Editing a nanobody against the transcriptional regulator RipA

The target is the HTH-type transcriptional regulator RipA from Actinomycetes, possibly just one domain of it: MRGRGYFGRERRGHDQHRAEEAEDRPTVVRSFQARGALLRALCAILQADPGDRRTLAELGRHVGASGRTLSRLFRSDLGMTFPQWRTQLRLHHALILLTGRTPVTAVAHRCGWSSTSAFIEVFRRTFGHTPGSHPAG

The starting binder is a 118-residue nanobody, numbered sequentially rather than by an antibody scheme: QVQLVETGGGLVQAGGSLRLSCATSGFTLNIILSGWYRQAPGKERELVASISLYGNIKYADSVKGRFTISRDNAKNTISLEMNSLKPDDTAVYYCNIKELFNIGVDNWGQGTQVTVSS

In silico complex, binder last:
């Protein structure tokens, strides 16, 4: 069985990966620019609220990508996992709060840690000193 | 604004070596990914090597085994050691960094020319 009007359909029709179809151009060119837009949108959400506890899949629904896609983008484009990146973002936000003299327990909570001791340990490993000994600005 | 200054380019014979260096002025704690890109005339800029904050390294297939990227956080420099150079490595080499808070903002140096003669 075969032919145009009947089965014999060459693979997935010409529109898929034919490179020149209207929407397919963004697919081919979507390498770094489209990926950059997805990462920027996700990062803006978390910069506005570093304590946001949504999963990567939940955040992905806001920016129009699956959690699996975003996980690959973090590894391929940033060289780290989403949890690693989120931890860095939260720690840097903590630096800002500590400069403003926010108490260490409140800093941990605002930055998304449920355990102040866990926050202190991660902070110390990253910056080489405890949050309590961080110079006020 | 982060500034990036590349040095170490030049003319070298095929099979030779060069070491590129990139000086960064800015906060090293904010830099999450550092890399070297290259662009030959008429071609798109392509990734050569990158190194993340956590030490994950990526190389273009065409340079694996010949090039080595490294980062010195104390000196705020990113280096690319290039060995066994080929004429196809001829390009302008650019340093690039990505910052934690400005992921979509590209930070490029002015570039350094590498020319490999046969």
């Amino acid at each position: 069985m075969r032919g145009r009007g009947y089965f014999g359909r060459e693979r997935r029709g010409h529109d898929q990966h034919r490179a020149e179809e209207a929407e397919d151009r963004p697919t081919v060119v979507r390498s770094f620019q489209a990926r950059g837009a997805l990462l920027r949108a996700l990062c803006a959400i978390l910069q506005a609220d570093p304590g946001d506890r949504r999963t990567l899949a939940e955040l992905g629904r806001h920016v129009g990508a699956s959690g699996r896609t975003l996980s690959r983008l973090f590894r391929s484009d940033l060289g780290m996992t989403f949890p690693q990146w989120r931890t860095q973002l939260r720690l840097h936000h903590a630096l800002i709060l500590l400069t403003g003299r926010t108490p260490v327990t409140a800093v941990a909570h605002r930055c998304g840690w449920s355990s102040t001791s866990a926050f202190i340990e991660v902070f110390r490993r990253t910056f080489g000193h405890t949050p309590g000994s961080h110079p006020a600005g | 604004q982060v500034q990036l200054v590349e040095t170490g380019g030049g003319l070298v014979q095929a099979g030779g070596s060069l070491r590129l260096s990139c000086a960064t002025s800015g906060f090293t704690l904010n830099i999450i990914l550092s890399g070297w890109y290259r662009q030959a005339p008429g071609k798109e800029r392509e990734l050569v090597a990158s190194i993340s904050l956590y030490g994950n390294i990526k190389y273009a297939d065409s340079v694996k085994g010949r090039f080595t990227i490294s980062r010195d956080n104390a000196k705020n420099t990113i280096s690319l050691e290039m060995n066994s150079l080929k004429p196809d490595d001829t390009a302008v080499y650019y340093c690039n960094i990505k910052e934690l808070f400005n992921i979509g903002v590209d930070n490029w140096g002015q570039g350094t020319q590498v020319t490999v003669s046969s």

The site is mostly helical, with a loop at RipA Gly79 and Met80. The nanobody's CDR1 reaches target Leu78, Met80, His92 and Phe127, while CDR2 covers the loop, Gln84 and Gln88. CDR3 lies against a largely hydrophobic surface that includes target Cys43, Trp85 and Leu89. Every structure and binding effect here comes from calculation, not experiment. Each mutant is built on the current lead and compared with it, beginning with the starting binder.

With p.Leu33His in CDR1, predicted affinity decreases. Histidine still meets target Leu78, and CDR3 even gains contacts with target Trp85 and Phe74. A polar ring is probably a poorer partner for Leu78 than another leucine.

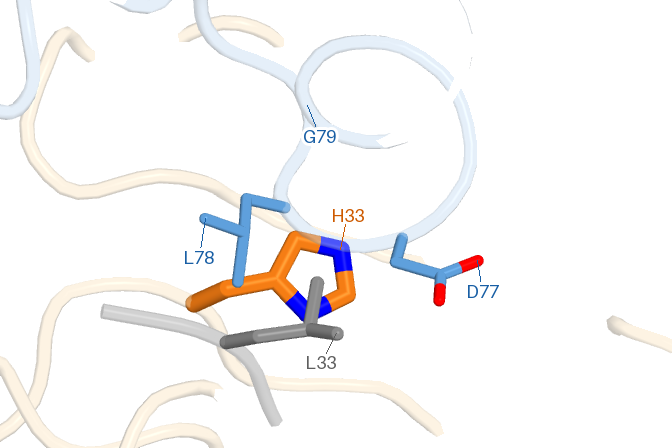
Binder edit p.Leu33His near target Asp77, Leu78 and Gly79, with the old side chain gray, the new one orange and target residues blue. Each close-up shows one of several predicted models, with close polar atoms joined by dashes; a bond that most other predictions lack is treated as absent in the text.

Next door, p.Ile32Phe ranks far lower. Isoleucine nestles against target Leu78 and Met80, whereas the phenylalanine mutant cannot be placed reliably. Both side chains are hydrophobic, so size or shape is the likely problem.

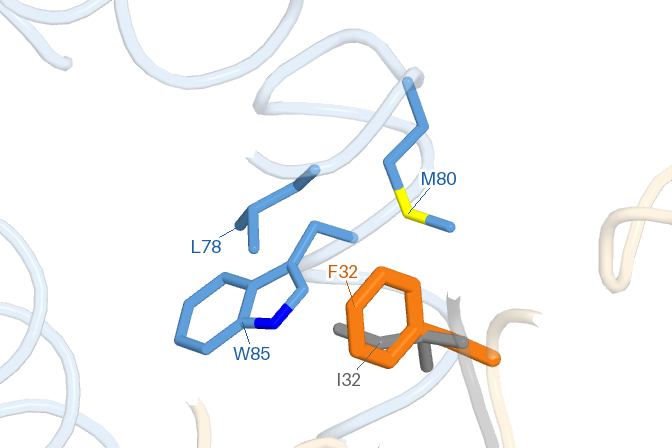
Binder edit p.Ile32Phe with target Leu78, Met80 and Trp85.

The triple mutant p.Ser52Leu/p.Tyr54Leu/p.Lys98Phe is strongly disfavored by the calculation, which finds no dependable binding mode. In the lead, Ser52 hydrogen-bonds to the backbone of target Gly79, and Tyr54 to Gln88 and the Gln84 backbone. Leucine side chains can form none of these bonds. Lys98 only grazes target Asp77 and Leu78, but the blame cannot be apportioned.

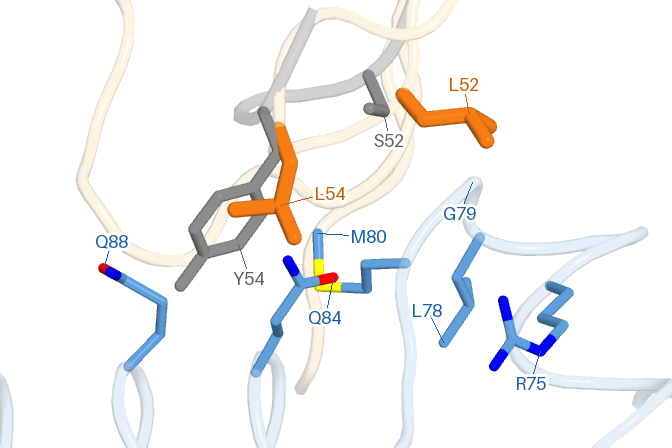
Binder edits p.Ser52Leu and p.Tyr54Leu, overlaid on the earlier pose, near target Gly79, Met80, Gln84 and Qln88.

The CDR2 mutant p.Asn56Gln ranks lower. Asparagine hydrogen-bonds to the target's Gly79 backbone; the longer glutamine merely brushes Gly79 and Gln84, and the nanobody moves. The lost bond may not be the whole explanation, since the altered seating could also matter.

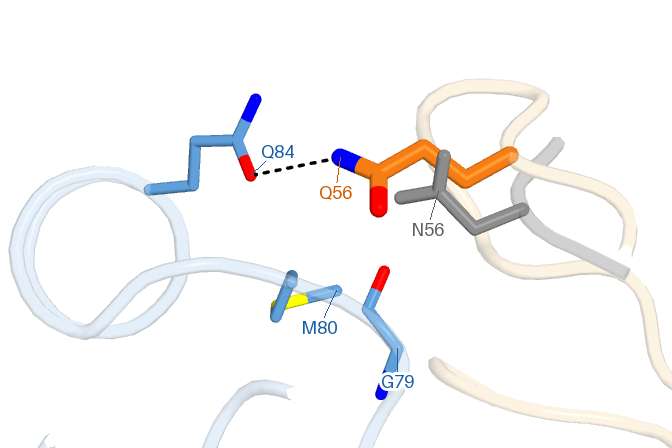
Binder edit p.Asn56Gln with target Gly79, Met80 and Gln84.

For p.Leu29Thr/p.Leu53Ser/p.Leu100Gln, predicted affinity falls steeply, and no trustworthy complex emerges. In the lead, Leu29 touches target Phe127, Leu53 touches Gln88, and Leu100 lies against Trp85, Gln88, Leu89 and His92. Making them all polar presumably strips away too much hydrophobic surface.

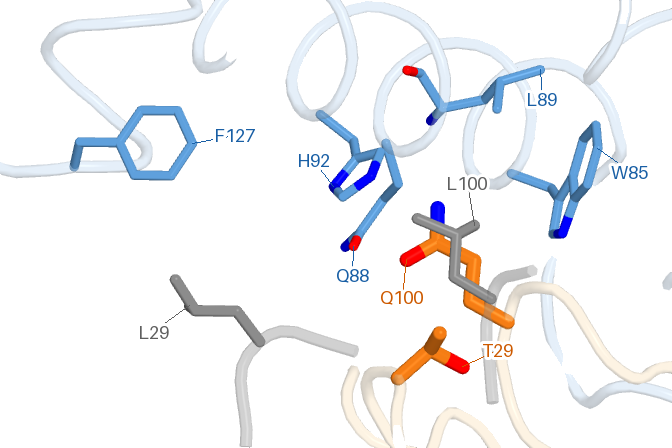
Binder edits p.Leu29Thr and p.Leu100Gln with target Trp85, Gln88, Leu89, His92 and Phe127.

The edit p.Leu33Ile is predicted to be strongly deleterious. Isoleucine keeps the contact with target Leu78, so the contacts do not explain the loss. Branching closer to the backbone might strain CDR1.

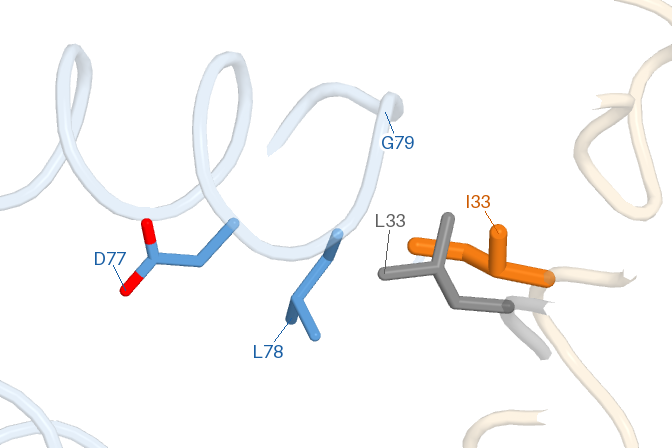
Binder edit p.Leu33Ile with target Asp77, Leu78 and Gly79.

With p.Leu29Phe/p.Tyr54Pro/p.Ile103Pro, predicted affinity increases, and this mutant becomes the current lead. Phe29 rests against target His92 and Phe127, giving up leucine's backbone hydrogen bond to His92. Pro54 keeps target Met80 and Gln84 but loses tyrosine's hydrogen bonds and its contact with Gln88. Pro103 retains target Cys43 and Leu78 and exchanges Trp85 for Leu39. Elsewhere, binder Lys98 hydrogen-bonds to the target's Asp77 backbone, and the binder's Leu100 backbone to Trp85. Aromatic packing and stiffer loops could both help, but no single edit can take the credit.

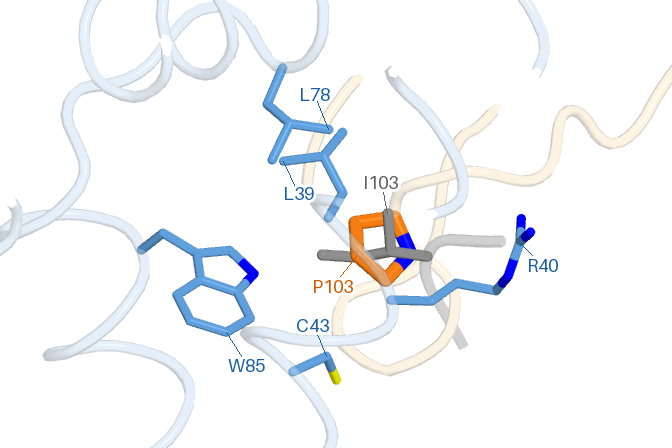
Binder edit p.Ile103Pro with target Leu39, Arg40, Cys43, Leu78 and Trp85.

The calculation disfavors p.Leu53His/p.Leu100Ile/p.Pro103Val. His53 only skims target Gln88, which leucine contacts properly, and Ile100 loses both the packing and the hydrogen bond with Trp85. Val103 reaches Trp85 but gives up proline's partners, Leu39, Cys43 and Leu78. The nanobody resettles, drawing its Ile32 off target Leu78 and Met80, so the damage appears widely spread.

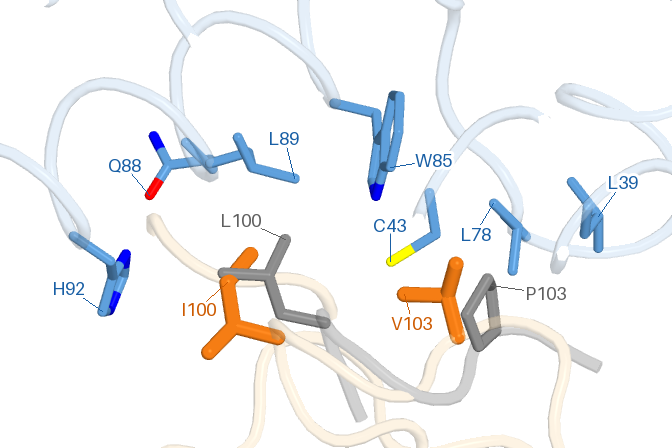
Binder edits p.Leu100Ile and p.Pro103Val with target Leu39, Cys43, Leu78, Trp85 and Leu89.

On its own, p.Leu100Gln ranks far lower, with no reliable docked arrangement. A polar amide probably sits badly against target Trp85 and Leu89, where leucine buries its hydrocarbon. This edit might have been enough to sink the earlier triple mutant containing it.

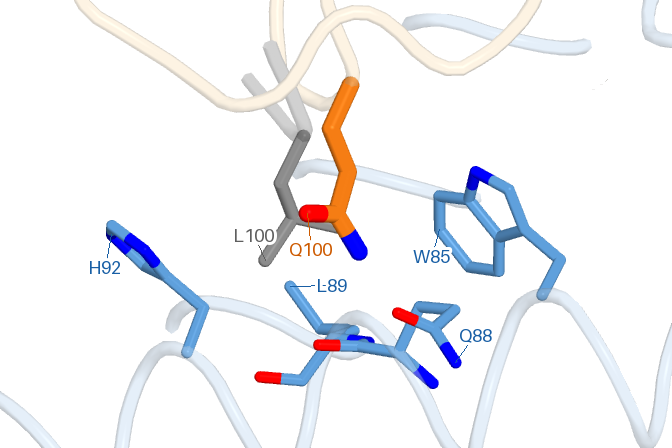
Binder edit p.Leu100Gln with target Trp85, Gln88, Leu89 and His92.

In CDR1, p.Leu33Pro lowers predicted affinity. Proline hardly reaches target Leu78, and the nanobody shifts. Binder Leu53 and Lys98 gain contacts, but Ile32 leaves target Leu78 and Met80, and Pro54 also leaves Met80. Taken with histidine and isoleucine, this suggests that position 33 needs leucine's particular shape.

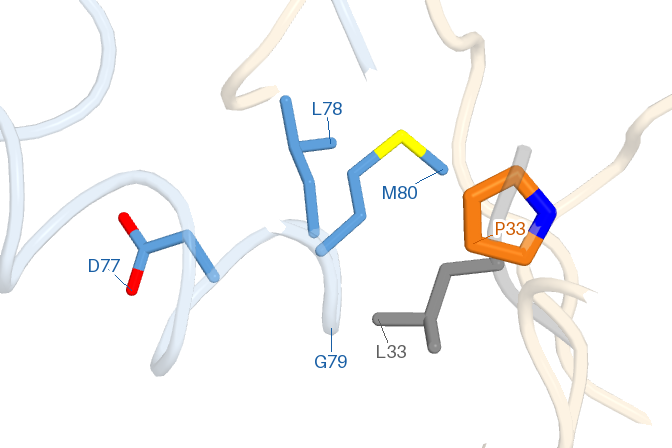
Binder edit p.Leu33Pro with target Asp77, Leu78, Gly79 and Met80.

The edit p.Asn56Phe is predicted to be roughly neutral, so the lead stands. The ring only grazes target Gly79 and forfeits the hydrogen bond, while binder Phe29 picks up target Thr126. That bond looks dispensable, at least here, which cautions against blaming it alone for the glutamine result.

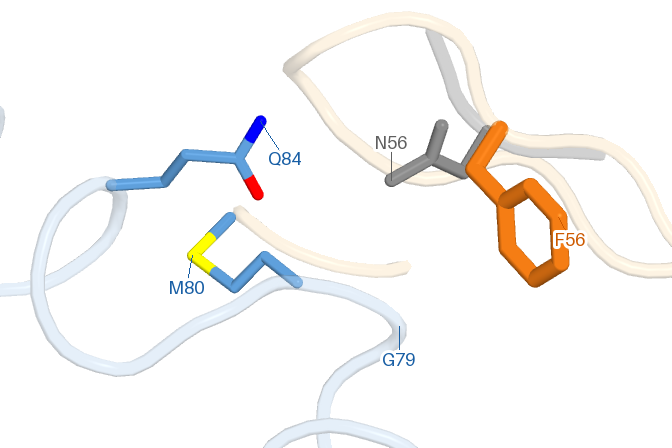
Binder edit p.Asn56Phe with target Gly79, Met80 and Gln84.

The CDR3 mutant p.Gly104Ser ranks higher and takes over as the current lead. Glycine hovers near target Gly36, Leu39 and Arg40, while serine makes real contact with Gly36. Binder Lys98 loses its bond to target Asp77. Serine may fill a small gap or restrain the loop.

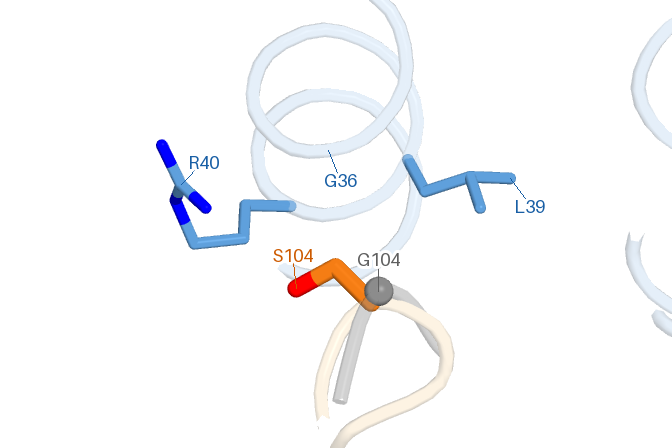
Binder edit p.Gly104Ser with target Gly36, Leu39 and Arg40.

Predicted affinity drops sharply with p.Ser52Tyr, and the binding mode becomes uncertain. Serine sits close against target Gly79 and hydrogen-bonds to its backbone. Tyrosine also has a hydroxyl, but on a ring that probably cannot fit; the earlier leucine here was bulkier than serine too.

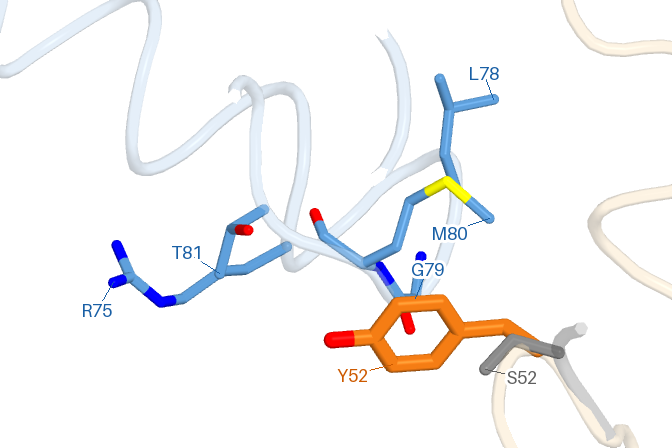
Binder edit p.Ser52Tyr, overlaid on the earlier pose, with target Arg75, Leu78, Gly79, Met80 and Thr81.

The calculation strongly disfavors p.Ile32Trp and gives it no credible pose. As with phenylalanine, the likely reason is that the space isoleucine occupies against target Leu78 and Met80 cannot hold an aromatic ring.

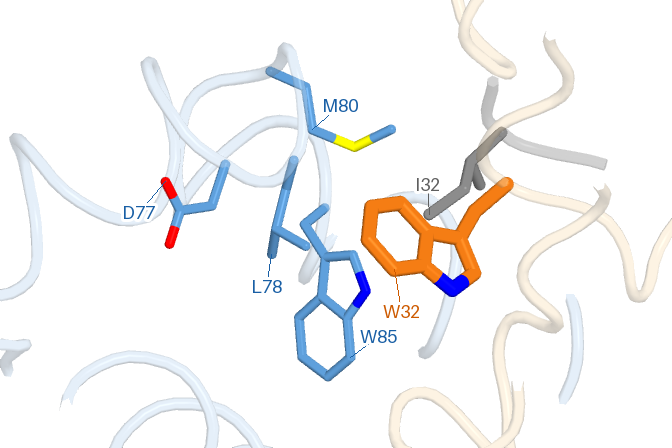
Binder edit p.Ile32Trp with target Asp77, Leu78, Met80 and Trp85.

The CDR1 edit p.Asn30Arg is predicted to be beneficial and is carried forward in the current lead. Asparagine's hydrogen bond to target His92 goes, and arginine only brushes Gln88, Thr126 and Phe127. However, binder Phe29 now reaches target Leu95 and Leu53 reaches Met80, although Pro103 loses Leu39. The benefit may therefore be indirect, through better seating of hydrophobic neighbors.

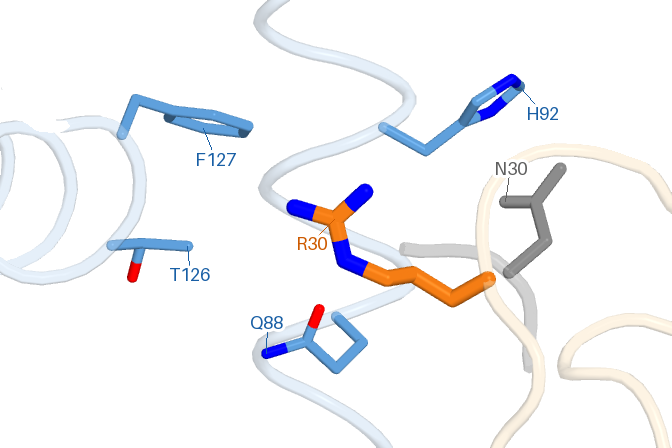
Binder edit p.Asn30Arg with target Gln88, His92, Thr126 and Phe127.

With p.Ser104Trp, predicted affinity is essentially unchanged, and serine stays. Serine by now contacts target Gly36 and Leu39; tryptophan adds Arg40 and Cys43, but the nanobody moves and its Pro103 loses Cys43. There seems to be room here, though the extra bulk brings no net gain.

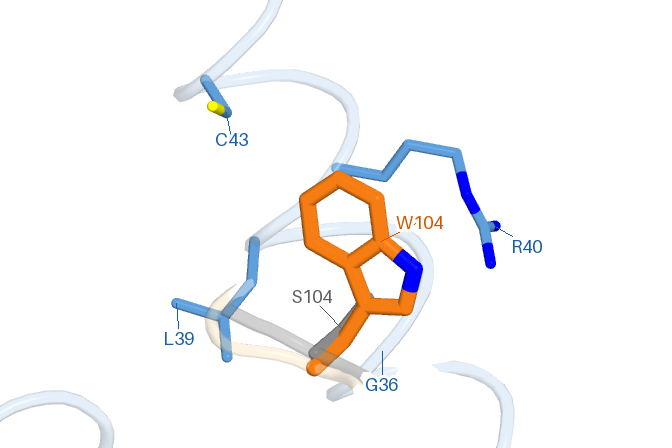
Binder edit p.Ser104Trp with target Gly36, Leu39, Arg40 and Cys43.

In CDR2, p.Leu53Phe ranks far lower. The ring keeps target Gln88 but swaps Met80 for Thr126. The nanobody reorients, and although CDR3 gains contacts, binder Phe29 comes away from target Leu91, Leu95 and Phe127. Losing that hydrophobic patch is the likely cost.

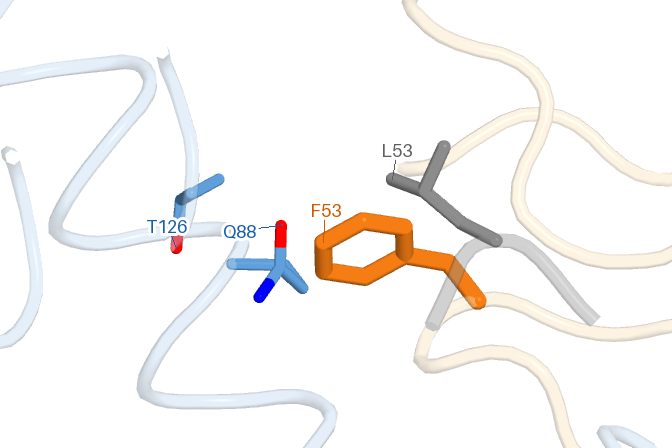
Binder edit p.Leu53Phe, with the old binder overlaid on the new pose, beside target Gln88 and Thr126.

Alone, p.Leu100Ile is predicted to be strongly deleterious. Isoleucine keeps target Gln88 and Leu89 but again loses the packing and backbone hydrogen bond with Trp85. Binder Phe29 also leaves target Leu91, Leu95 and Phe127, and gains elsewhere, including a bond from binder Ser104 to target Arg40, do not compensate. Position 100 apparently needs the right shape as well as hydrophobicity.

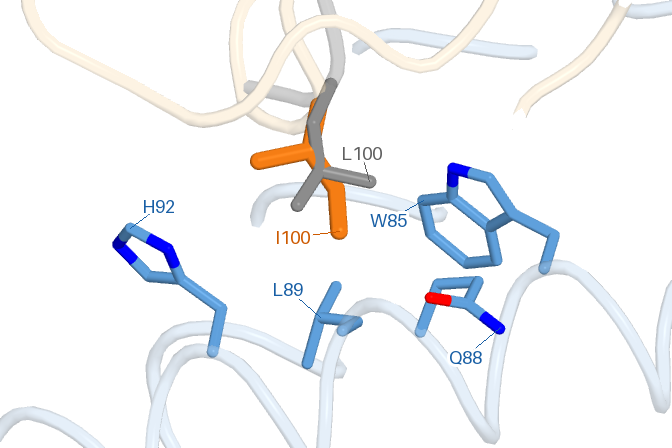
Binder edit p.Leu100Ile with target Trp85, Gln88, Leu89 and His92.

The best design overall is p.Leu29Phe/p.Asn30Arg/p.Tyr54Pro/p.Ile103Pro/p.Gly104Ser, which ranks far above the start and has a confidently predicted interface: QVQLVETGGGLVQAGGSLRLSCATSGFTFRIILSGWYRQAPGKERELVASISLPGNIKYADSVKGRFTISRDNAKNTISLEMNSLKPDDTAVYYCNIKELFNPSVDNWGQGTQVTVSS

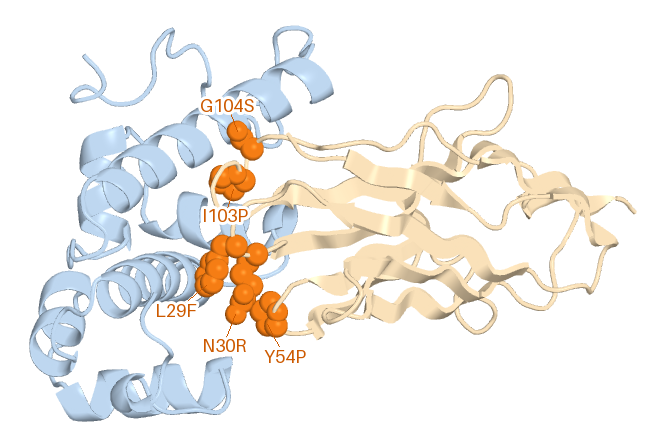
The final complex, with the target pale blue, the binder pale orange and side chains that differ from the start as orange spheres.

Against RipA, the predictions favor closely fitted hydrophobic side chains. Binder Leu100 suits target Trp85 and Leu89, Ile32 and Leu33 suit Leu78, and Leu53 suits Met80 and Gln88. Binder Phe29 covers target Leu91, His92, Leu95 and Phe127, and the never-edited Phe101 meets Gln47, Leu89 and His92. Phe29, Pro54 and Pro103 are favored as a group. Position 52 appears to need a small hydrogen-bonding residue against target Gly79. Arginine is preferred to asparagine at binder position 30, serine is enough at 104, and 56 tolerates phenylalanine, though glutamine fares worse. The calculations argue against aromatic rings at binder positions 32, 52 and 53, a polar side chain at 100, and even the seemingly harmless swap of leucine for isoleucine at 33 or 100.